A lysine, long and positively charged, sits one place from the end of bacterial large ribosomal subunit protein bL21, in a site built mostly of strands. That protein is the target for this ranked series of nanobody variants.

Target sequence: MYAVIETGGKQYKATVGATIDVEKLDAEVGQAIELDRVLMVAEEGRVRVGRPILDNATVSATVVEHGRRRKVIVFKYRAKQRYRRKAGHRQWYTRLRIDAIKG

Starting nanobody: QVQLQESGGGLVQPGGSLRLSCAASGFTISTGLMYWVRQAPEKGLEWVSTIDLDEGTIYYKESVKGRFTVSRDNAKNTLYLQMNSLKPEDAAQYYCATLLPLSPIGFEWYRGQGTQVTVSS

A model of the two together, with the target as the first chain:
């Protein structure tokens, strides 16, 4: 059984017991949250698809951590000298453990 | 029927202590997730604590860490919230809550009626 949820303009597969890394949410580690933009629920030979949202479905999750990701390192070189410019683009994320699919 | 009954609220001075109880019936507090949440006047529900009974992990809101402690008594099917060093900002209606798979379509939220905590000088 799994759901597809939307948060921060992106879509994620949510399976109970799994973790997903979503766009940063304003919540504390350990906090329970409700994700109410559920696009789809698949269970035991049944699939329910929203148009675009299943109105009666939610996904409950626990915040596991917040973090930043290193995305890019850029190096530049020039003749007879070495120019190194280390540029990391960081993206904030929130790691969620999926506790329940409701609806 | 699944029921949760909170009790133990009252009036205390800043710095005081209270122990809240959450008595459960219709299910056993032995597995799954339990929660403490609170609601102050003119505010939404605020998360206080998550209790993962399967893994034995307890999470606390940062502002209550070190002051609040969750415990349970399985024989009484009861969850407790020990609140020490209470502050005016802790004043709220306190609820315990759980998710139970009692519906054909999955889990449902259950919570009690709550118990009032008032902190005044």
């Amino acid at each position: 059984m799994y759901a597809v949820i939307e948060t921060g303009g992106k879509q994620y597969k949510a399976t109970v017991g799994a973790t997903i890394d979503v766009e940063k949410l304003d919540a504390e580690v350990g906090q329970a949250i409700e994700l109410d933009r559920v696009l789809m629920v698949a269970e035991e030979g049944r699939v329910r698809v929203g148009r675009p949202i299943l109105d009666n479905a939610t996904v409950s999750a626990t915040v596991v951590e917040h973090g930043r990701r290193r995305k890019v390192i850029v190096f530049k070189y020039r003749a007879k000298q070495r120019y190194r410019r280390k540029a990391g683009h960081r993206q904030w994320y929130t790691r969620l453990r999926i506790d329940a699919i409701k609806g | 029927q699944v029921q949760l009954q909170e009790s133990g609220g009252g009036l205390v001075q800043p710095g005081g202590s209270l122990r809240l109880s959450c008595a459960a019936s219709g299910f056993t507090i032995s597995t799954g997730l339990m929660y403490w949440v609170r609601q102050a006047p003119e505010k939404g529900l605020e998360w206080v604590s998550t209790i993962d009974l399967d893994e034995g992990t307890i999470y606390y809101k940062e502002s209550v860490k070190g002051r609040f402690t969750v415990s349970r008594d399985n024989a009484k099917n009861t969850l407790y919230l020990q609140m020490n060093s209470l502050k005016p900002e802790d004043a709220a209606q306190y609820y315990c809550a759980t998710l139970l798979p009692l519906s054909p379509i999955g889990f449902e939220w259950y919570r009690g009626q709550g118990t009032q905590v008032t902190v005044s000088s």

However plausible, all structures and binding effects here are computed, not measured. Each round mutates the template, meaning the best binder so far. Numbering runs sequentially along each chain, following no antibody scheme.

The starting binder has no reliable pose, so its CDR3 residue Trp109 has no assignable contacts. Which word describes the predicted binding consequence of Trp109Asn? Decline. The variant also lacks a reliable pose, so contacts cannot explain the result.

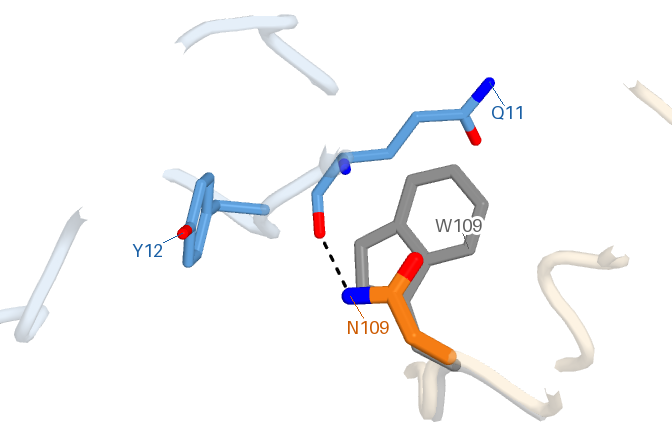
Trp109Asn near target Gln11 and Tyr12, with the old binder overlaid on the new pose, the old side chain gray, the new orange and target residues blue. Each close-up shows one of several predicted models, with close polar atoms joined by dashes; some don't hold up in repeat predictions, and the text doesn't count them.

With CDR3 contacts still unknown, is there any benefit from Ile105Gln plus Phe107Tyr? Yes, a predicted benefit, and this becomes the template. A defined pose emerges, with binder Tyr107 against target Ala100 and Lys102, and binder Gln105 grazing target Gly103. Either mutation could be responsible.

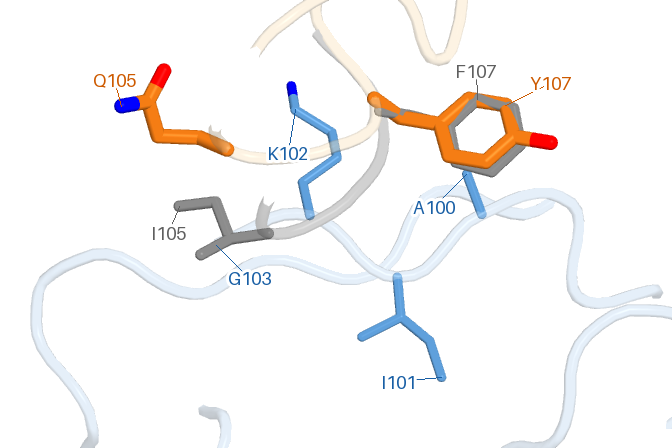
Ile105Gln and Phe107Tyr with target Ala100 through Gly103.

Binder Pro101, in CDR3, makes no lasting contact. What does Pro101Val do to the modelled complex? It strengthens it, and is carried forward. The valine only brushes target Ala100, but binder Tyr107 gains hydrogen bonds to target Glu34 and Thr58, plus packing against that glutamate. Replacing the rigid proline may let the loop settle better.

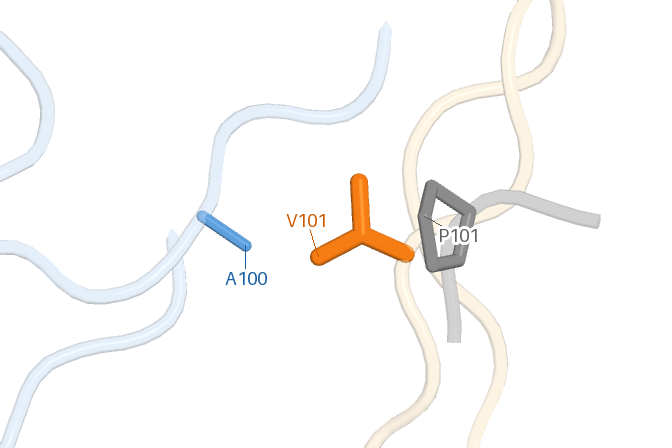
Pro101Val beside target Ala100.

Binder Thr50, in CDR2, hydrogen-bonds to the backbone of target Gly30, while binder Tyr107 lies across target Glu34, Thr58, Ser60 and Ala100 through Lys102. How is the predicted effect of Thr50His with Tyr107Val best described? Steep decline. No dependable pose remains. Histidine may crowd the backbone, and valine lacks tyrosine's ring and hydroxyl, but the round cannot separate these effects.

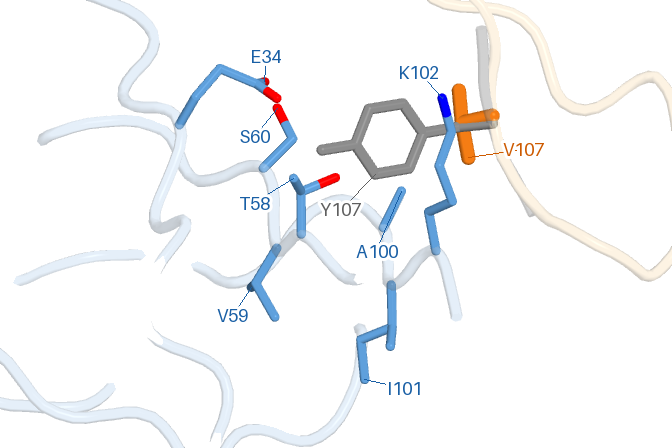
Tyr107Val overlaid on the template's pose, with target Glu34, Thr58, Ser60 and Lys102.

Binder Val101 brushes target Ala100, and binder Tyr107 hydrogen-bonds to target Glu34 and Thr58. Any benefit from Val101Phe with Tyr107Met? None: the pair is a severe predicted liability, leaving the binder's placement uncertain. Methionine cannot reproduce the hydroxyl's bonds, and phenylalanine's bulk may also disturb the loop.

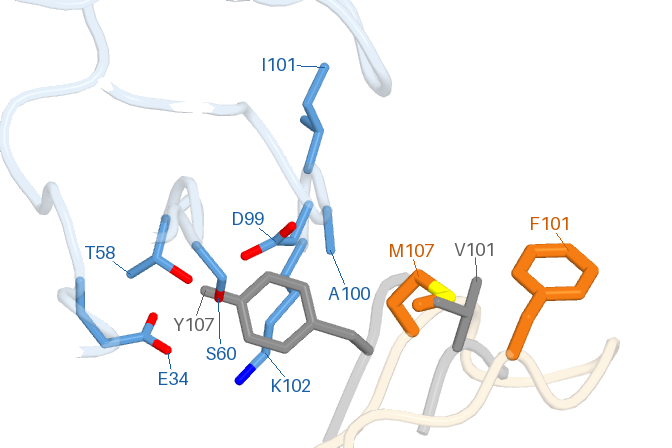
Val101Phe and Tyr107Met with target Glu34, Thr58 and Ala100.

Binder Trp109 now rests on target Ala32 and Glu34, hydrogen-bonding to the latter. What does Trp109His do to the complex's computed strength? It weakens it greatly, and the pose becomes unreliable. Histidine, like asparagine earlier, may be too short to reach across these strands.

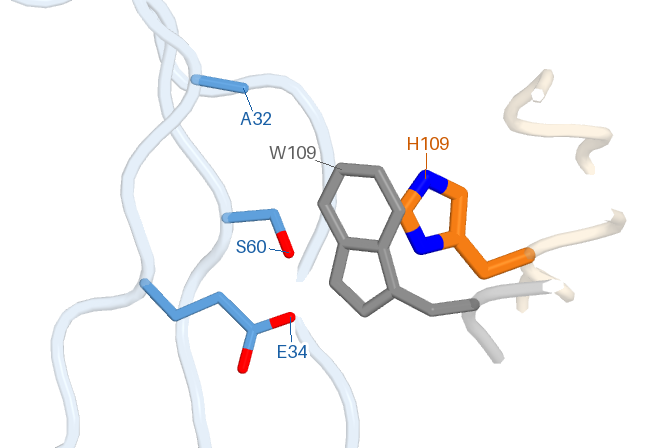
Trp109His with target Ala32, Glu34 and Ser60.

Val101Tyr with Tyr107Val replaces the binder's light touch on target Ala100 and its hydrogen-bonding ring. What is predicted for binding? Decline. Binder Tyr101 finds no steady partner, and Val107 keeps packing only against target Ala100 and Lys102. Binder Glu108 also loses its salt bridge to that lysine. The missing polar contacts probably contribute.

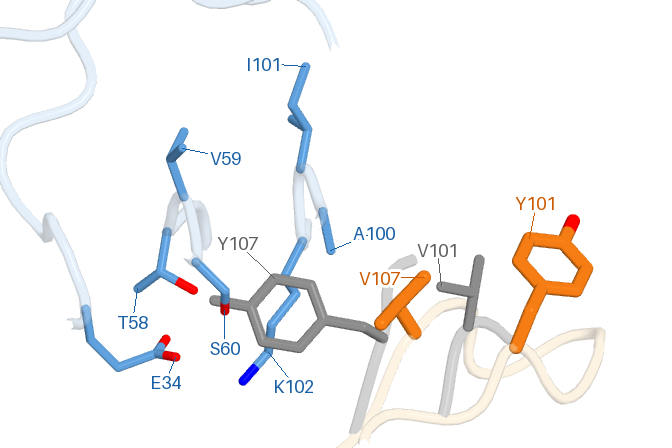
Val101Tyr and Tyr107Val with target Glu34, Thr58, Ala100 and Lys102.

Binder Asp52, in CDR2, forms a salt bridge with target Arg97. Does Asp52Trp bring any benefit? No predicted benefit and no real harm, so the template stays. Tryptophan lies against target Thr62 and Arg97, while binder Lys61 loses its packing with target Glu28. The new packing may roughly repay what is lost.

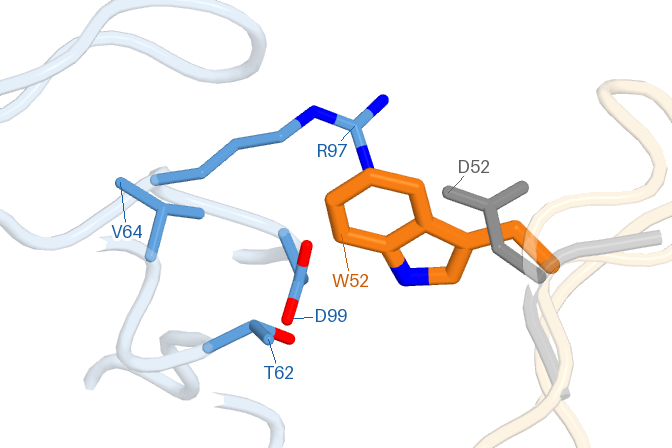
Asp52Trp with target Thr62 and Arg97.

Binder Gln105 skims target Lys102, and binder Trp109 covers target Ala32 and Glu34. What do Gln105Ile and Trp109Arg do to the modelled complex? They strengthen it, and both enter the template. Binder Arg109 hydrogen-bonds to target Ser60, and the restored Ile105 meets target Met1. Backbone hydrogen bonds join binder Ile105 to target Gly103 and binder Gly106 to target Ile101. These gains seem to outweigh losses that include binder Tyr107's bond to the target Ser60 backbone, though neither mutation earns sole credit.

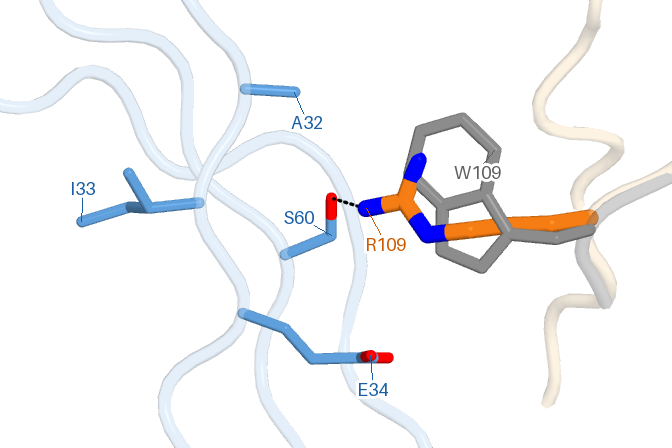
Trp109Arg with target Ala32, Glu34 and Ser60.

Binder Ile105 touches target Met1 and, with neighboring Gly106, pairs with the target's backbone. What sums up the predicted consequence of Ile105Gln plus Gly106Leu? Sharp decline, without a trustworthy pose. Glutamine allows a pose in earlier templates, so suspicion falls on leucine obstructing the close backbone approach, although it is not tested alone.

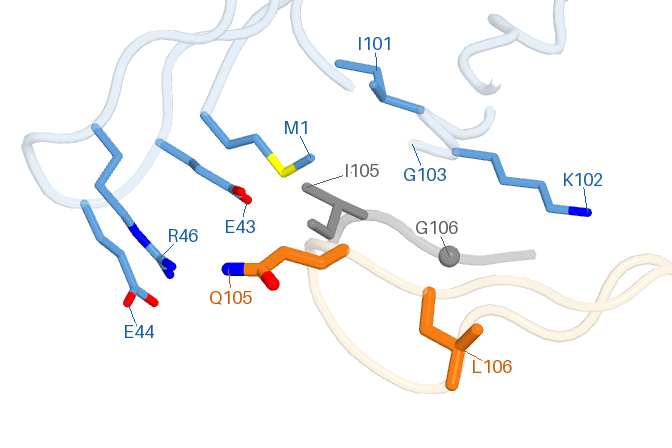
Ile105Gln and Gly106Leu with target Met1, Ile101 and Gly103.

Binder Val101 lightly contacts target Asp99 and Ala100, while binder Glu108 pairs with target Lys102. Is anything gained from Val101Thr with Glu108Leu? Nothing: the predicted penalty is large, and no firm pose survives. Leucine cannot form the salt bridge, a likely cost, though threonine's polarity may also matter.

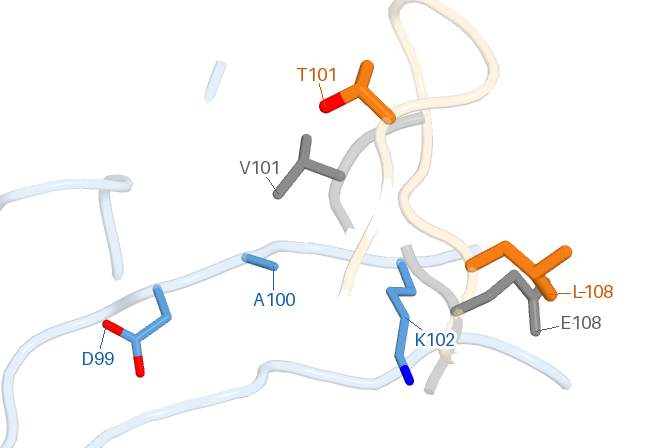
Val101Thr and Glu108Leu with target Asp99, Ala100 and Lys102.

In CDR3, Pro104 grazes target Met1 and Ile101, and binder Ile105 leans on that methionine. How do Pro104Leu and Ile105Tyr affect computed binding strength? They weaken it greatly. Yet both positions keep their contacts, and tyrosine adds packing with target Glu43, so the contacts do not explain the loss.

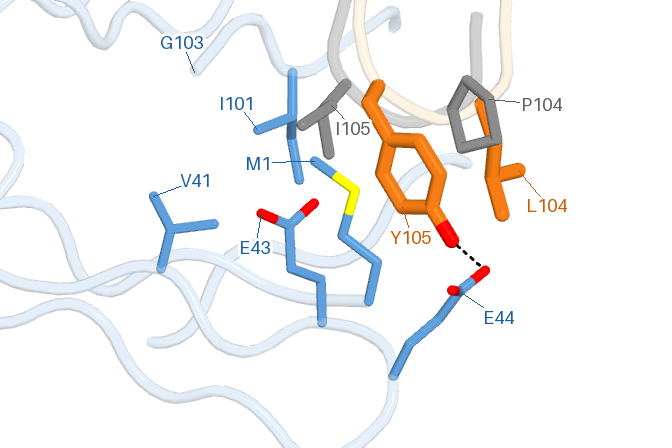
Pro104Leu and Ile105Tyr with target Met1, Glu43 and Ile101.

Binder Thr50 bonds to the target Gly30 backbone, and binder Glu108 bridges to target Lys102. How would you describe the predicted result of Thr50Ser with Glu108Asp? Major decline, with no settled pose. Hydroxyl and charge both survive, suggesting that threonine's methyl group, glutamate's extra reach, or both are important.

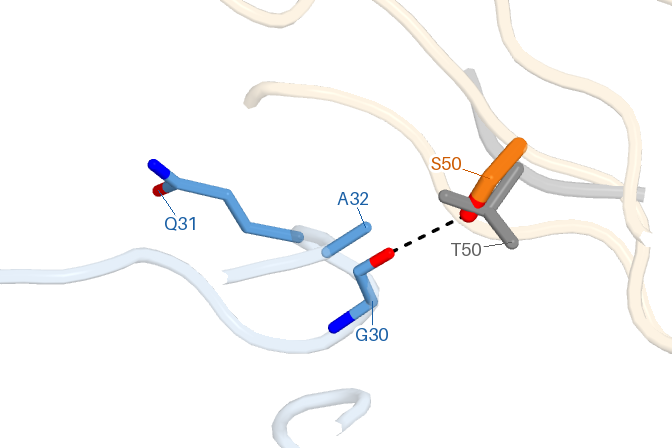
Thr50Ser with target Gly30, Gln31 and Ala32.

Binder Thr31, in CDR1, has no steady partner, whereas binder Ile105 engages target Met1 and Gly103. Any advantage from Thr31Asn with Ile105Tyr? None: they are a heavy predicted liability. Asparagine likewise finds no partner, tyrosine only skims target Glu43 and the last three residues, and binder Gly106 loses its backbone bond. Both Tyr105 variants fare badly, hinting at a poor fit, but each carries a second mutation.

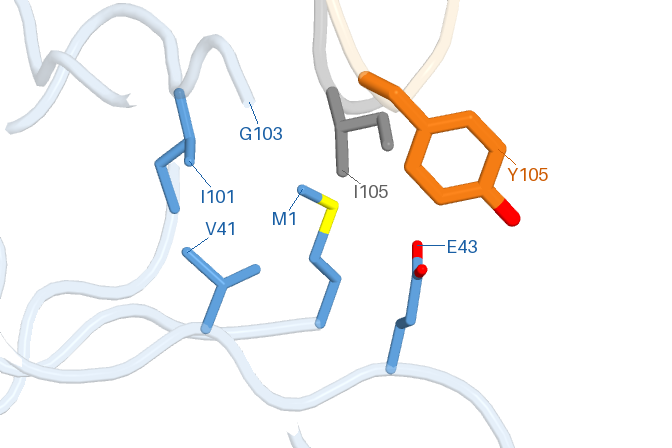
Ile105Tyr with target Met1, Glu43, Ile101 and Gly103.

Binder Leu99, in CDR3, just reaches target Ser60 and Ala100. What does Leu99Thr do to the modelled complex? It weakens it severely. Threonine keeps only the light serine contact. So small a contact change hardly explains the result; perhaps leucine supports the loop's shape.

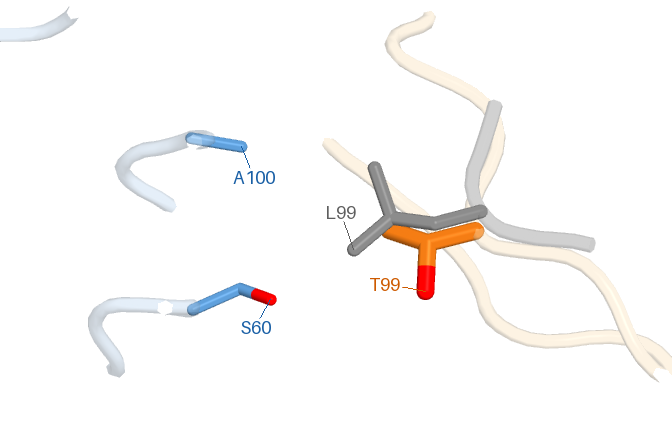
Leu99Thr with target Ser60 and Ala100.

Binder Tyr59, in CDR2, lies against target Val29 and Gly30. What describes the predicted binding consequence of Tyr59Met? Steep decline, and the binder can no longer be placed reliably. A flat ring probably covers this stretch better than a flexible chain can.

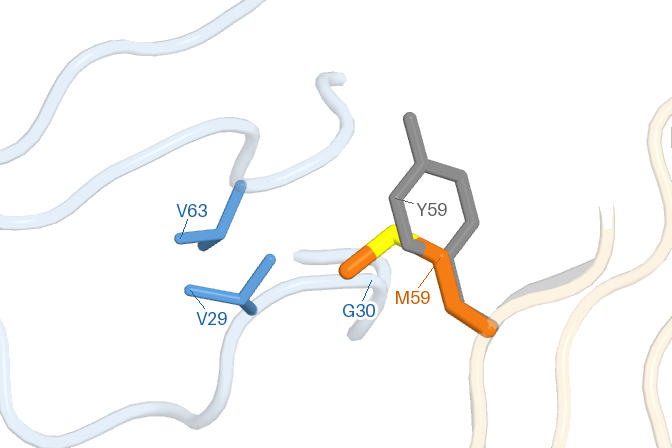
Tyr59Met overlaid on the template's pose, with target Val29 and Gly30.

The best design overall comes from round nine and is predicted to bind far better than the start, with a confidently modelled interface. Its net mutations are Pro101Val, Phe107Tyr and Trp109Arg.

Its sequence: QVQLQESGGGLVQPGGSLRLSCAASGFTISTGLMYWVRQAPEKGLEWVSTIDLDEGTIYYKESVKGRFTVSRDNAKNTLYLQMNSLKPEDAAQYYCATLLVLSPIGYERYRGQGTQVTVSS

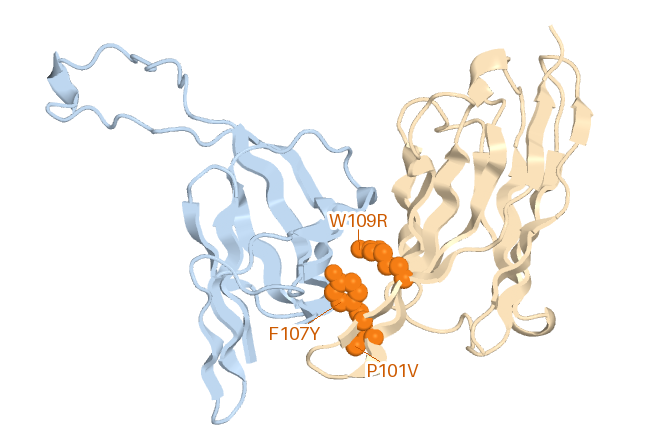
The whole final complex, with the target pale blue, the binder pale orange and side chains that differ from the start as orange spheres.

The predictions favor a CDR3 that pairs its backbone with the target's C-terminal end, using aliphatic Ile105 and tiny Gly106. Binder Tyr107 supplies a broadly packed ring and hydrogen bonds to target Glu34 and Thr58, while binder Glu108 offers a long acidic arm to target Lys102. Binder position 109 appears to suit a long hydrogen-bond donor, and the binder's Leu99 and Val101 matter despite their slight contacts.

Outside CDR3, the models favor binder Thr50's hydroxyl and Tyr59's ring near target Gly30. Binder Asp52 and Glu55 pair with target Arg97, although tryptophan serves about equally at 52. Binder Leu33, Tyr35 and Trp47 add packing, and Lys61 forms a salt bridge with target Glu28, but these four go untested. The predictions argue against shortening binder residues 99 or 109 and removing the ring at 59. Less certainly, because the mutations come in pairs, they also disfavor replacing Thr50, Tyr107 or Glu108 and adding bulk at binder positions 104 through 106.